Reshaping a minibinder against a Tsukamurella PhoU domain-containing protein

Target sequence: MTSDPADLHDGVVQILDGVTDVRRHLAALRHQYLALTDDHLDVDDLGPAVSVPEALAAVHQGLISVDETLRTVTEATYDAMRLTSRLKGRDLEDQRANADFELTGDTPEARRISARILVKLARQEGEEPEPWVLAVAEGRLNA

Starting binder sequence: SEETRRTGRSLRRRFKQAMEKAEEAVRKLRRAGDNDLADDLAAFLKDARRWFKKLMERVEYPSAVFKSTRLIDFIASVARRTFPILEAQAAAQ

Predicted starting complex, target first:
Amino acid sequence: MTSDPADLHDGVVQILDGVTDVRRHLAALRHQYLALTDDHLDVDDLGPAVSVPEALAAVHQGLISVDETLRTVTEATYDAMRLTSRLKGRDLEDQRANADFELTGDTPEARRISARILVKLARQEGEEPEPWVLAVAEGRLNA
Amino acid sequence: SEETRRTGRSLRRRFKQAMEKAEEAVRKLRRAGDNDLADDLAAFLKDARRWFKKLMERVEYPSAVFKSTRLIDFIASVARRTFPILEAQAAAQ
């Protein structure tokens, strides 16, 4: 079984959503560290000596650096997505996976309606609809 | 963030514009007697409003921005494509 290009592209998009979640959690942690006060904290003596204010500043700087790195990951992933969206296969389901558009709709029923609209427009324009779009509209492919 | 708010405002404006054109297309299709296409388009637009509201709740996520953009582009494309069909139908009568 070979994953189709549309599923792989969706996986790459999911990476971006995941990075967004991590950045939100990181922002919450940064806020929590900023709420700490010196008089509730000590630094252990297992490493080089450092004051509580110095330790908190270093943590804050480090978490800022992590967030900047995650922004860079987002940019790199987005650059790759420019091409993952353009890869296509050759059979009917691969034709669907690689069409320059996906059927629009959040439910199978909405996607079937959009396929029917495309079929009707194409035929009224004197053209044949794309075979995979017709198959969805007719129930021969899942929406 | 400021980027997220700007993106959301842009998407809402574009969605509103696309919906206005598509709803006009539905009315024109019905007046021309093309109720088959008008019914499908009207049903899709009703669902699109519900879905767009949900997408805007998640506008900080790239997937919601991507889906919103494709939804807007589809609605705008369908609306644009009905105008020549209506002109051709009128000329044929």
């Amino acid at each position: 079984m070979t994953s189709d290009p549309a599923d792989l592209h969706d996986g790459v998009v999911q990476i971006l959503d995941g990075v967004t979640d991590v950045r939100r959690h990181l922002a919450a942690l940064r806020h929590q560290y900023l709420a700490l006060t010196d008089d509730h904290l000590d630094v252990d003596d297992l490493g080089p000596a450092v004051s509580v204010p110095e330790a908190l500043a270093a943590v804050h700087q480090g978490l800022i650096s992590v967030d900047e790195t995650l922004r860079t990951v987002t940019e790199a992933t987005y650059d790759a997505m420019r091409l993952t969206s353009r890869l296509k296969g050759r059979d009917l389901e691969d034709q669907r996976a690689n069409a320059d558009f996906e059927l629009t709709g959040d439910t199978p029923e909405a996607r079937r309606i959009s396929a029917r609209i495309l079929v009707k427009l194409a035929r009224q324009e004197g053209e044949e609809p794309e075979p995979w779009v017709l198959a969805v509209a007719e129930g021969r492919l899942n929406a | 963030s400021e980027e997220t708010r700007r993106t959301g405002r842009s998407l809402r404006r574009r969605f509103k514009q696309a919906m206005e054109k598509a709803e006009e297309a539905v009315r024109k299709l019905r007046r021309a007697g093309d109720n088959d296409l008008a019914d499908d388009l009207a049903a899709f637009l009703k669902d699109a409003r519900r879905w767009f509201k949900k997408l805007m709740e998640r506008v900080e996520y790239p997937s919601a921005v991507f889906k919103s953009t494709r939804l807007i582009d589809f609605i705008a494309s369908v609306a644009r494509r009905t105008f020549p069909i209506l002109e051709a139908q009128a000329a044929a009568q």

The main site was a helical stretch of the target, where nonpolar Ile113, Ile117, Leu118 and Leu121 lay among charged Arg116, Lys120 and Glu125, with the Thr104–Asp106 loop alongside. The binder's second and third helices covered it. All structures and binding outcomes here were computed, and none was measured.

Each round mutated the working design, the best binder so far, and was judged against it. Residues numbered above 100 belong to the target, and the rest to the binder unless stated.

Round 1 put asparagine in place of Asp47, tyrosine in place of Arg70, lysine in place of Leu71 and isoleucine in place of Arg81. Asp47 had grazed Ala110, Arg70 had grazed Glu102 and Thr104, Leu71 had touched Thr104, and Arg81 had lain against Leu121 while forming a salt bridge with Glu125. The predicted effect was strongly negative. No reliable complex emerged; losing the salt bridge was one possible cause.

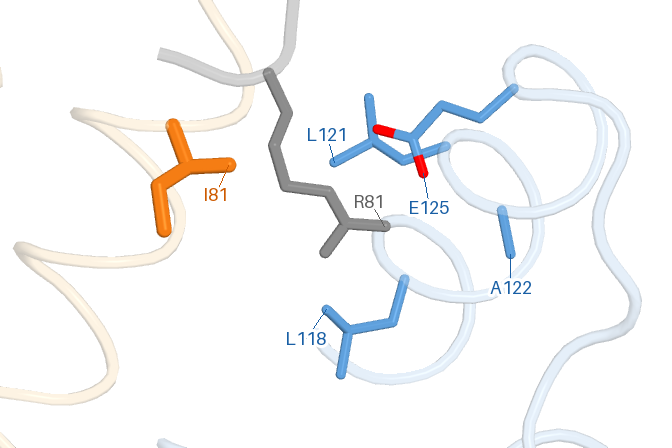
Isoleucine (orange) in place of Arg81 (gray), overlaid on the earlier pose near target Leu121 and Glu125 (blue). In every panel, a dashed line is a polar contact in that particular model; a bond that most other predictions lack is treated as absent in the text.

Round 2 tried glutamate in place of Ala43, phenylalanine in place of Trp51, leucine in place of Phe66 and glutamine in place of Arg81. Ala43 had brushed Ile113, Trp51 had rested on Gly105 and Asp106, and Phe66 had lacked a steady partner. The variant scored below the working design. Phe51 kept the loop contacts and Glu43 met Ile113, but neutral Gln81 held only Leu121, again suggesting that the charge mattered.

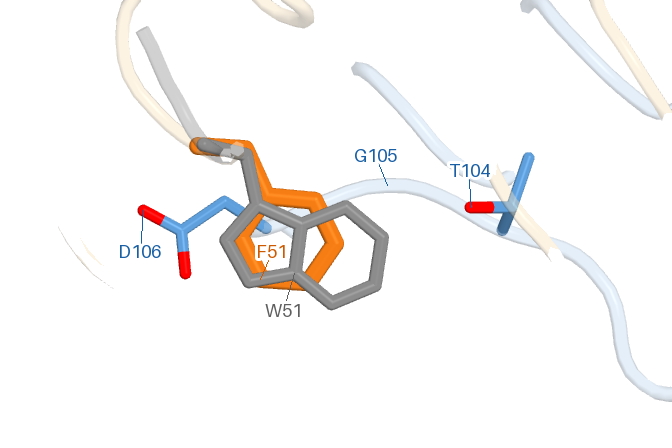
Phenylalanine in place of Trp51, beside target Gly105 and Asp106.

In round 3, serine stood in place of Leu41, which had skimmed Ile117, and phenylalanine in place of Arg50, which had no regular contact. The pair was predicted to be very harmful, and its placement was uncertain. Such sparse contacts did not explain this, although Leu41 may have supported the binder's fold.

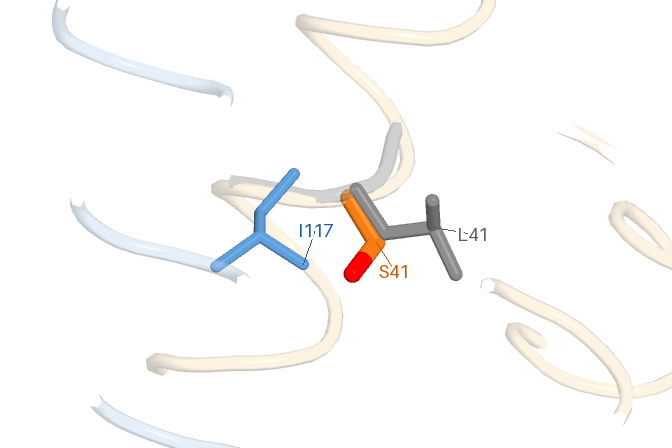
Serine in place of Leu41, overlaid on the earlier pose near target Ile117.

Round 4 placed tyrosine in place of Trp51, on Gly105 and Asp106, and alanine in place of Ser68, which had no lasting target contact. The predicted effect was positive, and both mutations were kept. Tyr51 touched the same residues and Ala68 none, so the contacts left the gain unexplained.

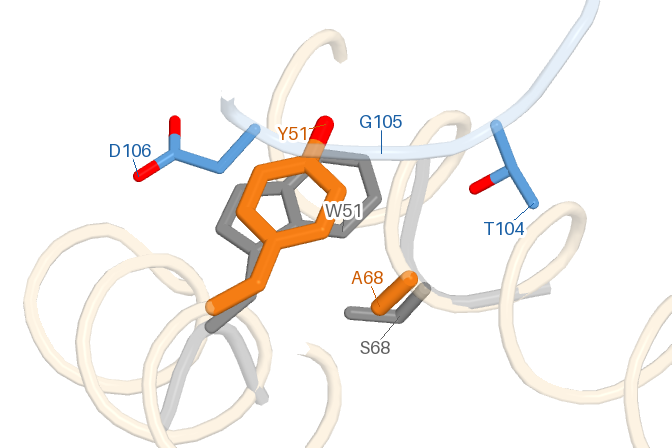
Tyrosine in place of Trp51 and alanine in place of Ser68, with target Thr104 to Asp106.

Round 5 put glutamate in place of Asp34, hydrogen-bonded to Gln124, and proline in place of Arg81, the partner of Glu125. This scored far below the working design, with no dependable pose. Proline lacks both a charge and a backbone amide hydrogen, so it may have disturbed the helix besides removing the salt bridge.

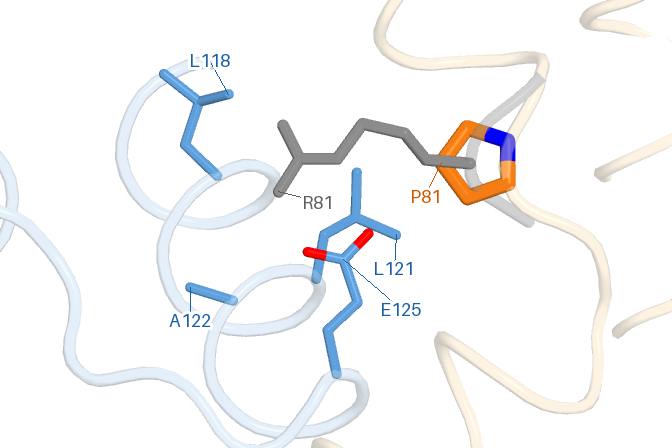
Proline in place of Arg81, overlaid on the earlier pose near target Leu121 and Glu125.

Round 6 introduced tyrosine in place of Asp47, at the edge of Ala110, and arginine in place of Pro84, which made no steady contact. Together they were predicted to be helpful and were carried forward. Tyr47 covered Gly105 and Ala110 and hydrogen-bonded to Asp106, including its backbone. Arg84 found no partner, but removing a helical proline could also have contributed.

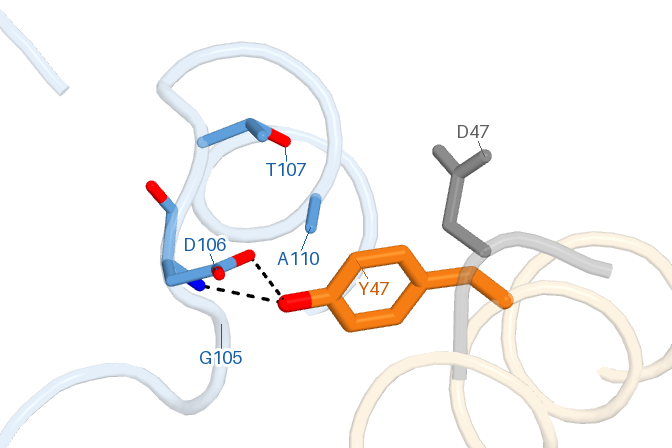
Tyrosine in place of Asp47, near target Gly105, Asp106 and Ala110.

Round 7 tested methionine in place of Phe44, which lay on Thr104, Ile113 and Ile117, and arginine in place of Ile85, which lay on Leu121, Gln124 and Glu125. The predicted effect was sharply negative. Met44 reached Ala110, Ile113, Ser114 and Ile117 but not Thr104, and Arg85 retained only Gln124. A rigid ring and a branched nonpolar chain perhaps fitted better than these flexible replacements.

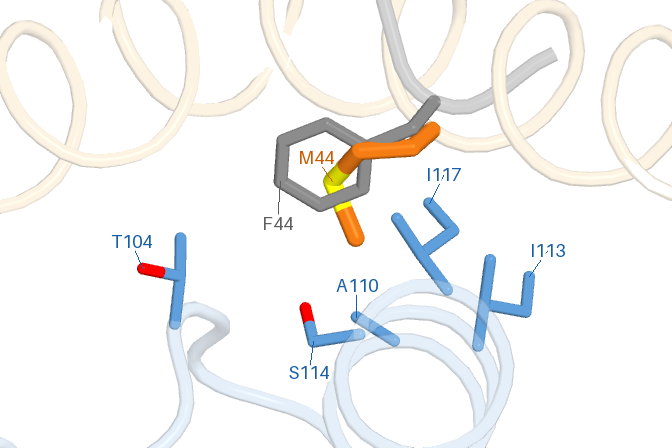
Methionine in place of Phe44, among target Thr104, Ile113 and Ile117.

Round 8 put lysine in place of Tyr47 and tryptophan in place of Tyr51, both of which had touched Gly105 and Asp106. The pair was predicted to be harmless, without benefit, and was not kept. Lys47 traded the hydrogen bonds for a salt bridge with Glu109, while Trp51 covered the loop. Gains and losses may have balanced.

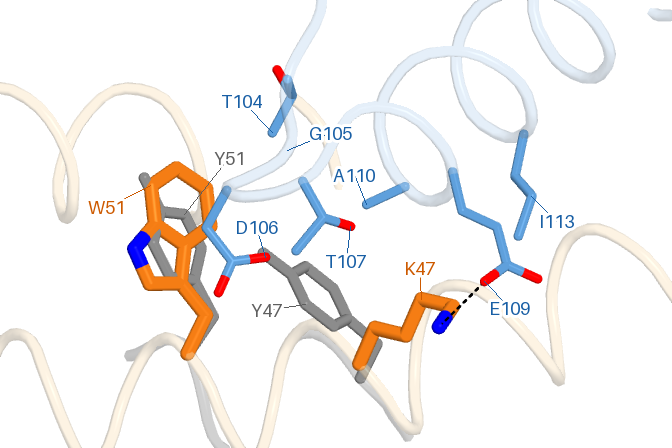
Lysine in place of Tyr47 and tryptophan in place of Tyr51, near target Asp106 and Glu109.

Round 9 combined glutamate in place of Asp36, aspartate in place of Leu37, tyrosine in place of Lys54 and leucine in place of Phe74. Asp36 had paired with Lys120 and Lys54 with Asp106; Leu37 had touched Ile117 and Lys120, and Phe74 had touched Thr104, Ser114 and Leu118. The variant scored far below the working design and could not be confidently positioned. A charge beside Ile117 and a smaller residue over Leu118 were both plausible costs.

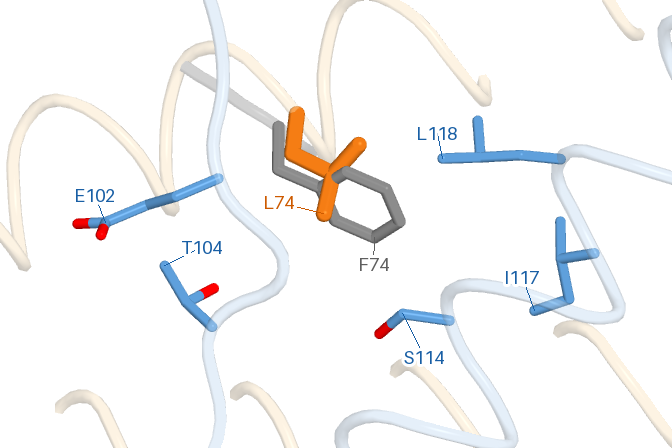
Leucine in place of Phe74, near target Thr104, Ser114 and Leu118.

Round 10 used methionine in place of Glu60, salt-bridged to the target's Arg24, and leucine in place of Arg81, salt-bridged to Glu125. The predicted effect was negative. Met60 still touched the target's Arg24 and Leu81 touched Leu121, but neither could pair charges. Arg84 took up Glu125, apparently without making good the loss.

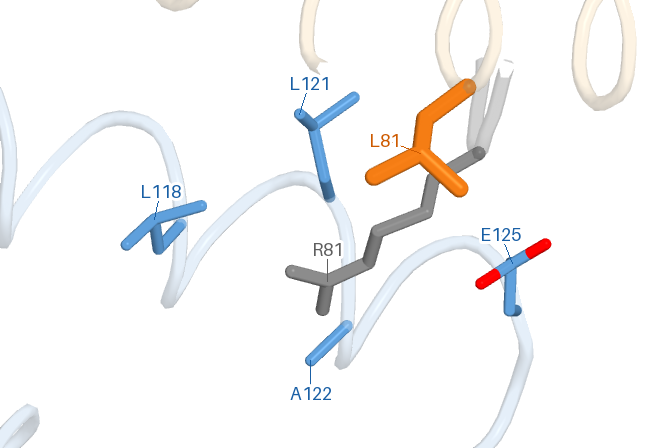
Leucine in place of Arg81, beside target Leu121 and Glu125.

Round 11 put serine in place of Asp36, aspartate in place of Leu41, histidine in place of Tyr51 and isoleucine in place of Leu71. The old residues had met Lys120, Ile117 (lightly), the Gly105–Asp106 loop and Thr104, respectively. The set was predicted to be severely harmful, leaving no trustworthy pose. As in round 3, a polar residue at 41 may have disrupted nonpolar packing.

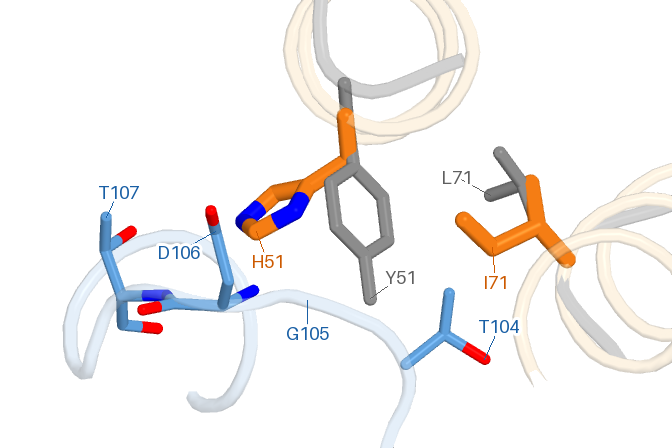
Histidine in place of Tyr51 and isoleucine in place of Leu71, overlaid on the earlier pose near target Thr104 to Asp106.

Round 12 tried glutamate in place of both Asp40 and Ile85. Asp40 had bridged Arg116 and Lys120 and touched Ile117; Ile85 had covered Leu121, Gln124 and Glu125. This scored below the working design. Glu40 preserved the salt bridges but left Ile117, while Glu85 left Leu121 and brought acid next to Glu125, probably a poor match.

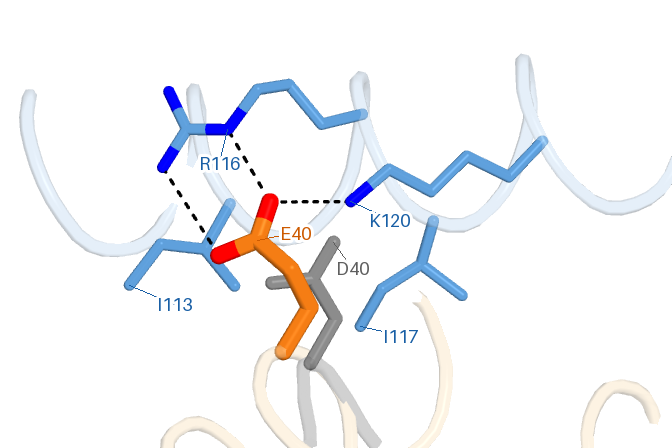
Glutamate in place of Asp40, near target Arg116, Ile117 and Lys120.

Round 13 put lysine in place of Ala43, glutamate in place of Tyr51, lysine in place of Tyr61 and isoleucine in place of Thr69. Ala43 had brushed Ile113, Tyr51 had covered Gly105 and Asp106, Tyr61 had hydrogen-bonded to the target's Asp21 and Arg24, and Thr69 had no stable contact. The predicted effect was positive, and this became the working design. Lys43 lay on Ile113 and paired with Glu109, a possible benefit. Yet Glu51 sat near the like charge of Asp106, Lys61 and Ile69 had no steady partners, and Tyr47 lost its hydrogen bonds, so the cause remained unclear.

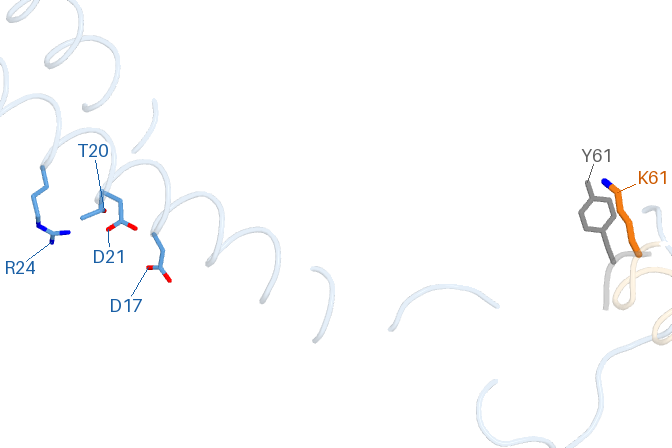
Lysine in place of Tyr61, with target Asp17, Thr20, Asp21 and Arg24.

Round 14 tested tyrosine in place of Arg70, which grazed Glu102, and phenylalanine in place of Arg81, on Leu121 and Glu125. The pair was predicted to be very harmful. Tyr70 hydrogen-bonded to the Glu102 backbone and touched Thr104, but Phe81 scarcely reached Leu121. Losing arginine's reach and charge probably outweighed the additions.

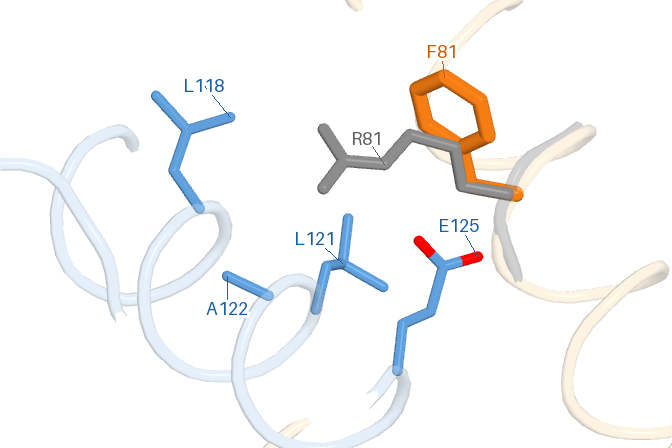
Phenylalanine in place of Arg81, near target Leu121 and Glu125.

Round 15 put leucine in place of Glu51, beside Asp106, and glutamine in place of Arg81, paired with Glu125. The variant scored far below the working design. Leu51 removed the like-charge pairing and Gln81 hydrogen-bonded to Glu125, suggesting that a neutral bond could not replace the salt bridge, though leucine may have shared the blame.

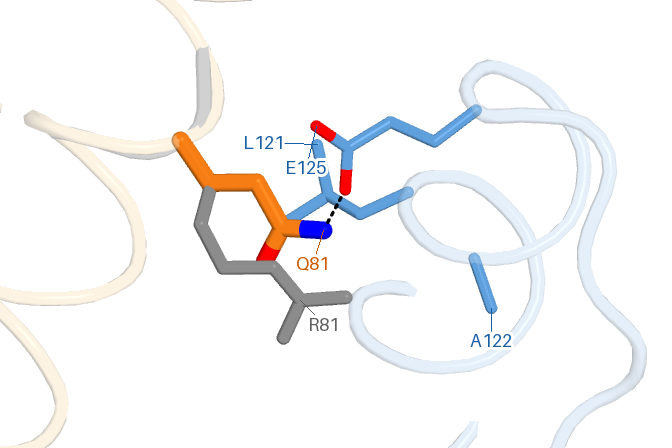
Glutamine in place of Arg81, with the old binder overlaid on the new pose near target Leu121 and Glu125.

Round 16 combined serine in place of Asp40, lysine in place of Tyr47, leucine in place of Glu51 and histidine in place of Arg81. Asp40 and Arg81 had held their salt bridges, Tyr47 had lain on Glu109, Ala110 and Ile113, and Glu51 had adjoined Asp106. The predicted effect was strongly negative, with no credible complex. Giving up the charge pairs with Arg116, Lys120 and Glu125 together was a likely reason.

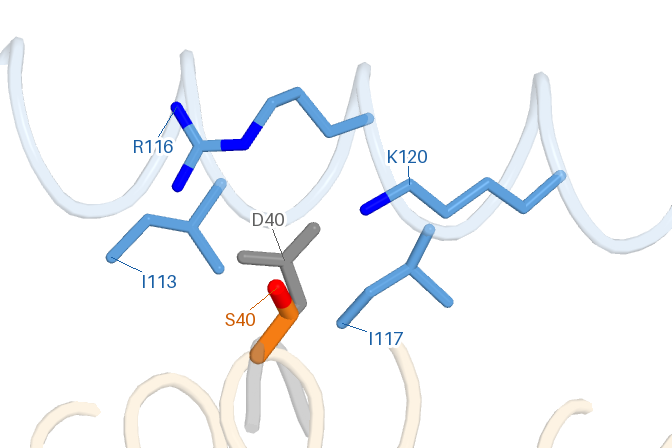
Serine in place of Asp40, overlaid on the earlier pose near target Arg116 and Lys120.

Round 17 used tyrosine in place of Lys43, on Glu109 and Ile113, and serine in place of Phe74, on Thr104, Ser114 and Leu118. These were predicted to be highly harmful. Tyr43 kept both neighbors and hydrogen-bonded to Glu109, whereas Ser74 only brushed Thr104. The missing ring probably left a gap over Leu118.

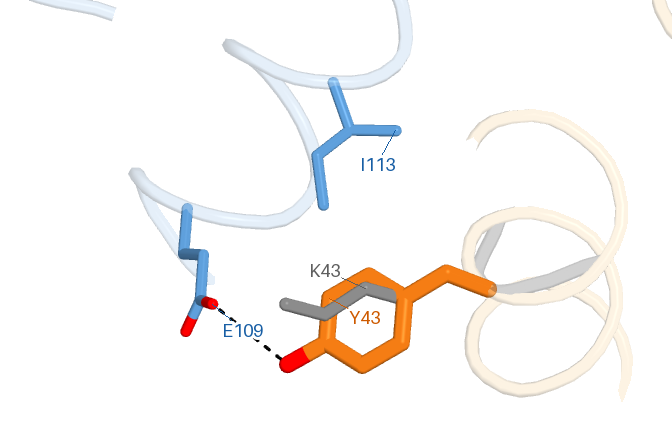
Tyrosine in place of Lys43, with the old binder overlaid on the new pose near target Glu109 and Ile113.

Round 18 put phenylalanine in place of Leu37, on Ile117 and Lys120, and glutamate in place of Lys43, paired with Glu109. The variant scored about level with the working design and was set aside. Phe37 extended to Leu121, while Glu43 kept only Ile113. Either the added packing compensated, or that salt bridge mattered little.

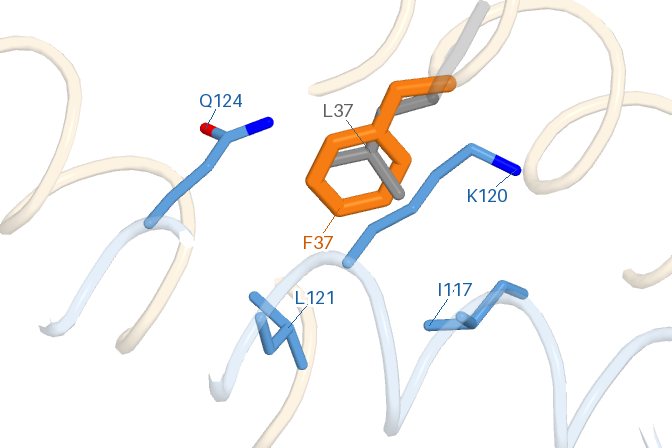
Phenylalanine in place of Leu37, near target Ile117, Lys120 and Leu121.

Round 19 tried glutamate in place of Arg5, arginine in place of Lys21, alanine in place of Tyr47 and tyrosine in place of Glu51. The first two had no steady contacts, Tyr47 had covered Glu109, Ala110 and Ile113, and Glu51 had touched Asp106. The predicted effect was neutral, and the working design stood. Ala47 only grazed Ala110, but Tyr51 regained Gly105 and Arg50 paired with Asp106, perhaps offsetting the loss.

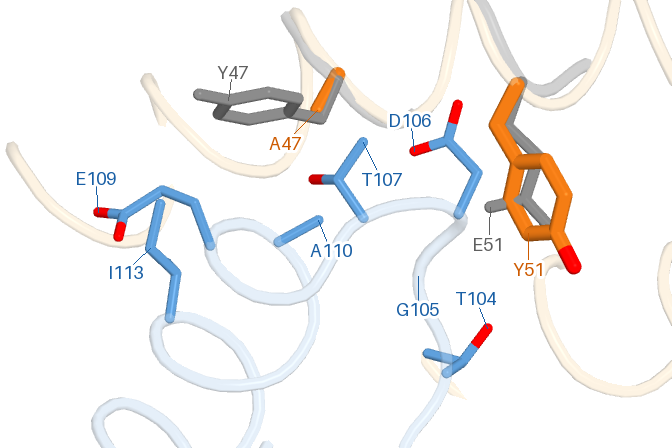
Tyrosine in place of Glu51 and alanine in place of Tyr47, near target Gly105, Asp106 and Ala110.

The best design came from round 13. It carried Lys43, Tyr47, Glu51, Lys61, Ala68, Ile69 and Arg84, and scored far above the start, with a confidently predicted interface.

Final binder sequence: SEETRRTGRSLRRRFKQAMEKAEEAVRKLRRAGDNDLADDLAKFLKYARREFKKLMERVEKPSAVFKAIRLIDFIASVARRTFRILEAQAAAQ

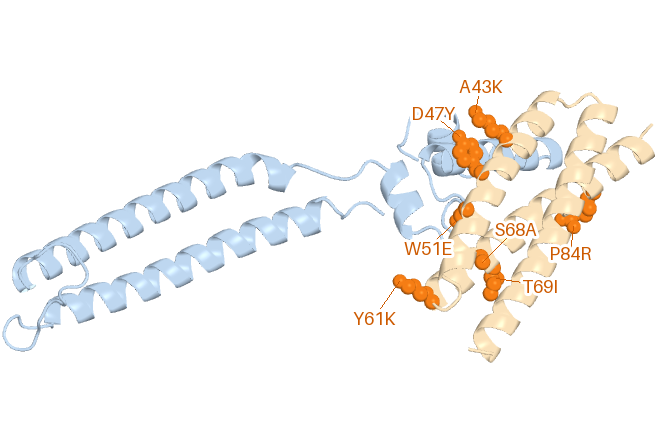
The final complex, with the target pale blue, the binder pale orange and side chains that differ from the start as orange spheres.

Because mutations always came in groups, the lessons for single positions are inferences. The predictions favored a nonpolar center, with Phe44 and Phe74 over the Thr104, Ile113, Ile117 and Leu118 surface, supported by Leu37, Leu41, Val78 and Ile85. Around it they favored complementary charges: Asp36 and Asp40 facing Lys120, Asp40 also facing Arg116, and Arg81 facing Glu125. Every variant lacking Arg81 scored lower. Positions 43, 47 and 51, near Glu109 and the Asp106 loop, accepted more varied chemistry, and Tyr61's contacts appeared dispensable. The predictions argued against shrinking the central rings, putting polar or charged residues at 37, 41 or 85, and neutralizing the charges at 36, 40 or 81.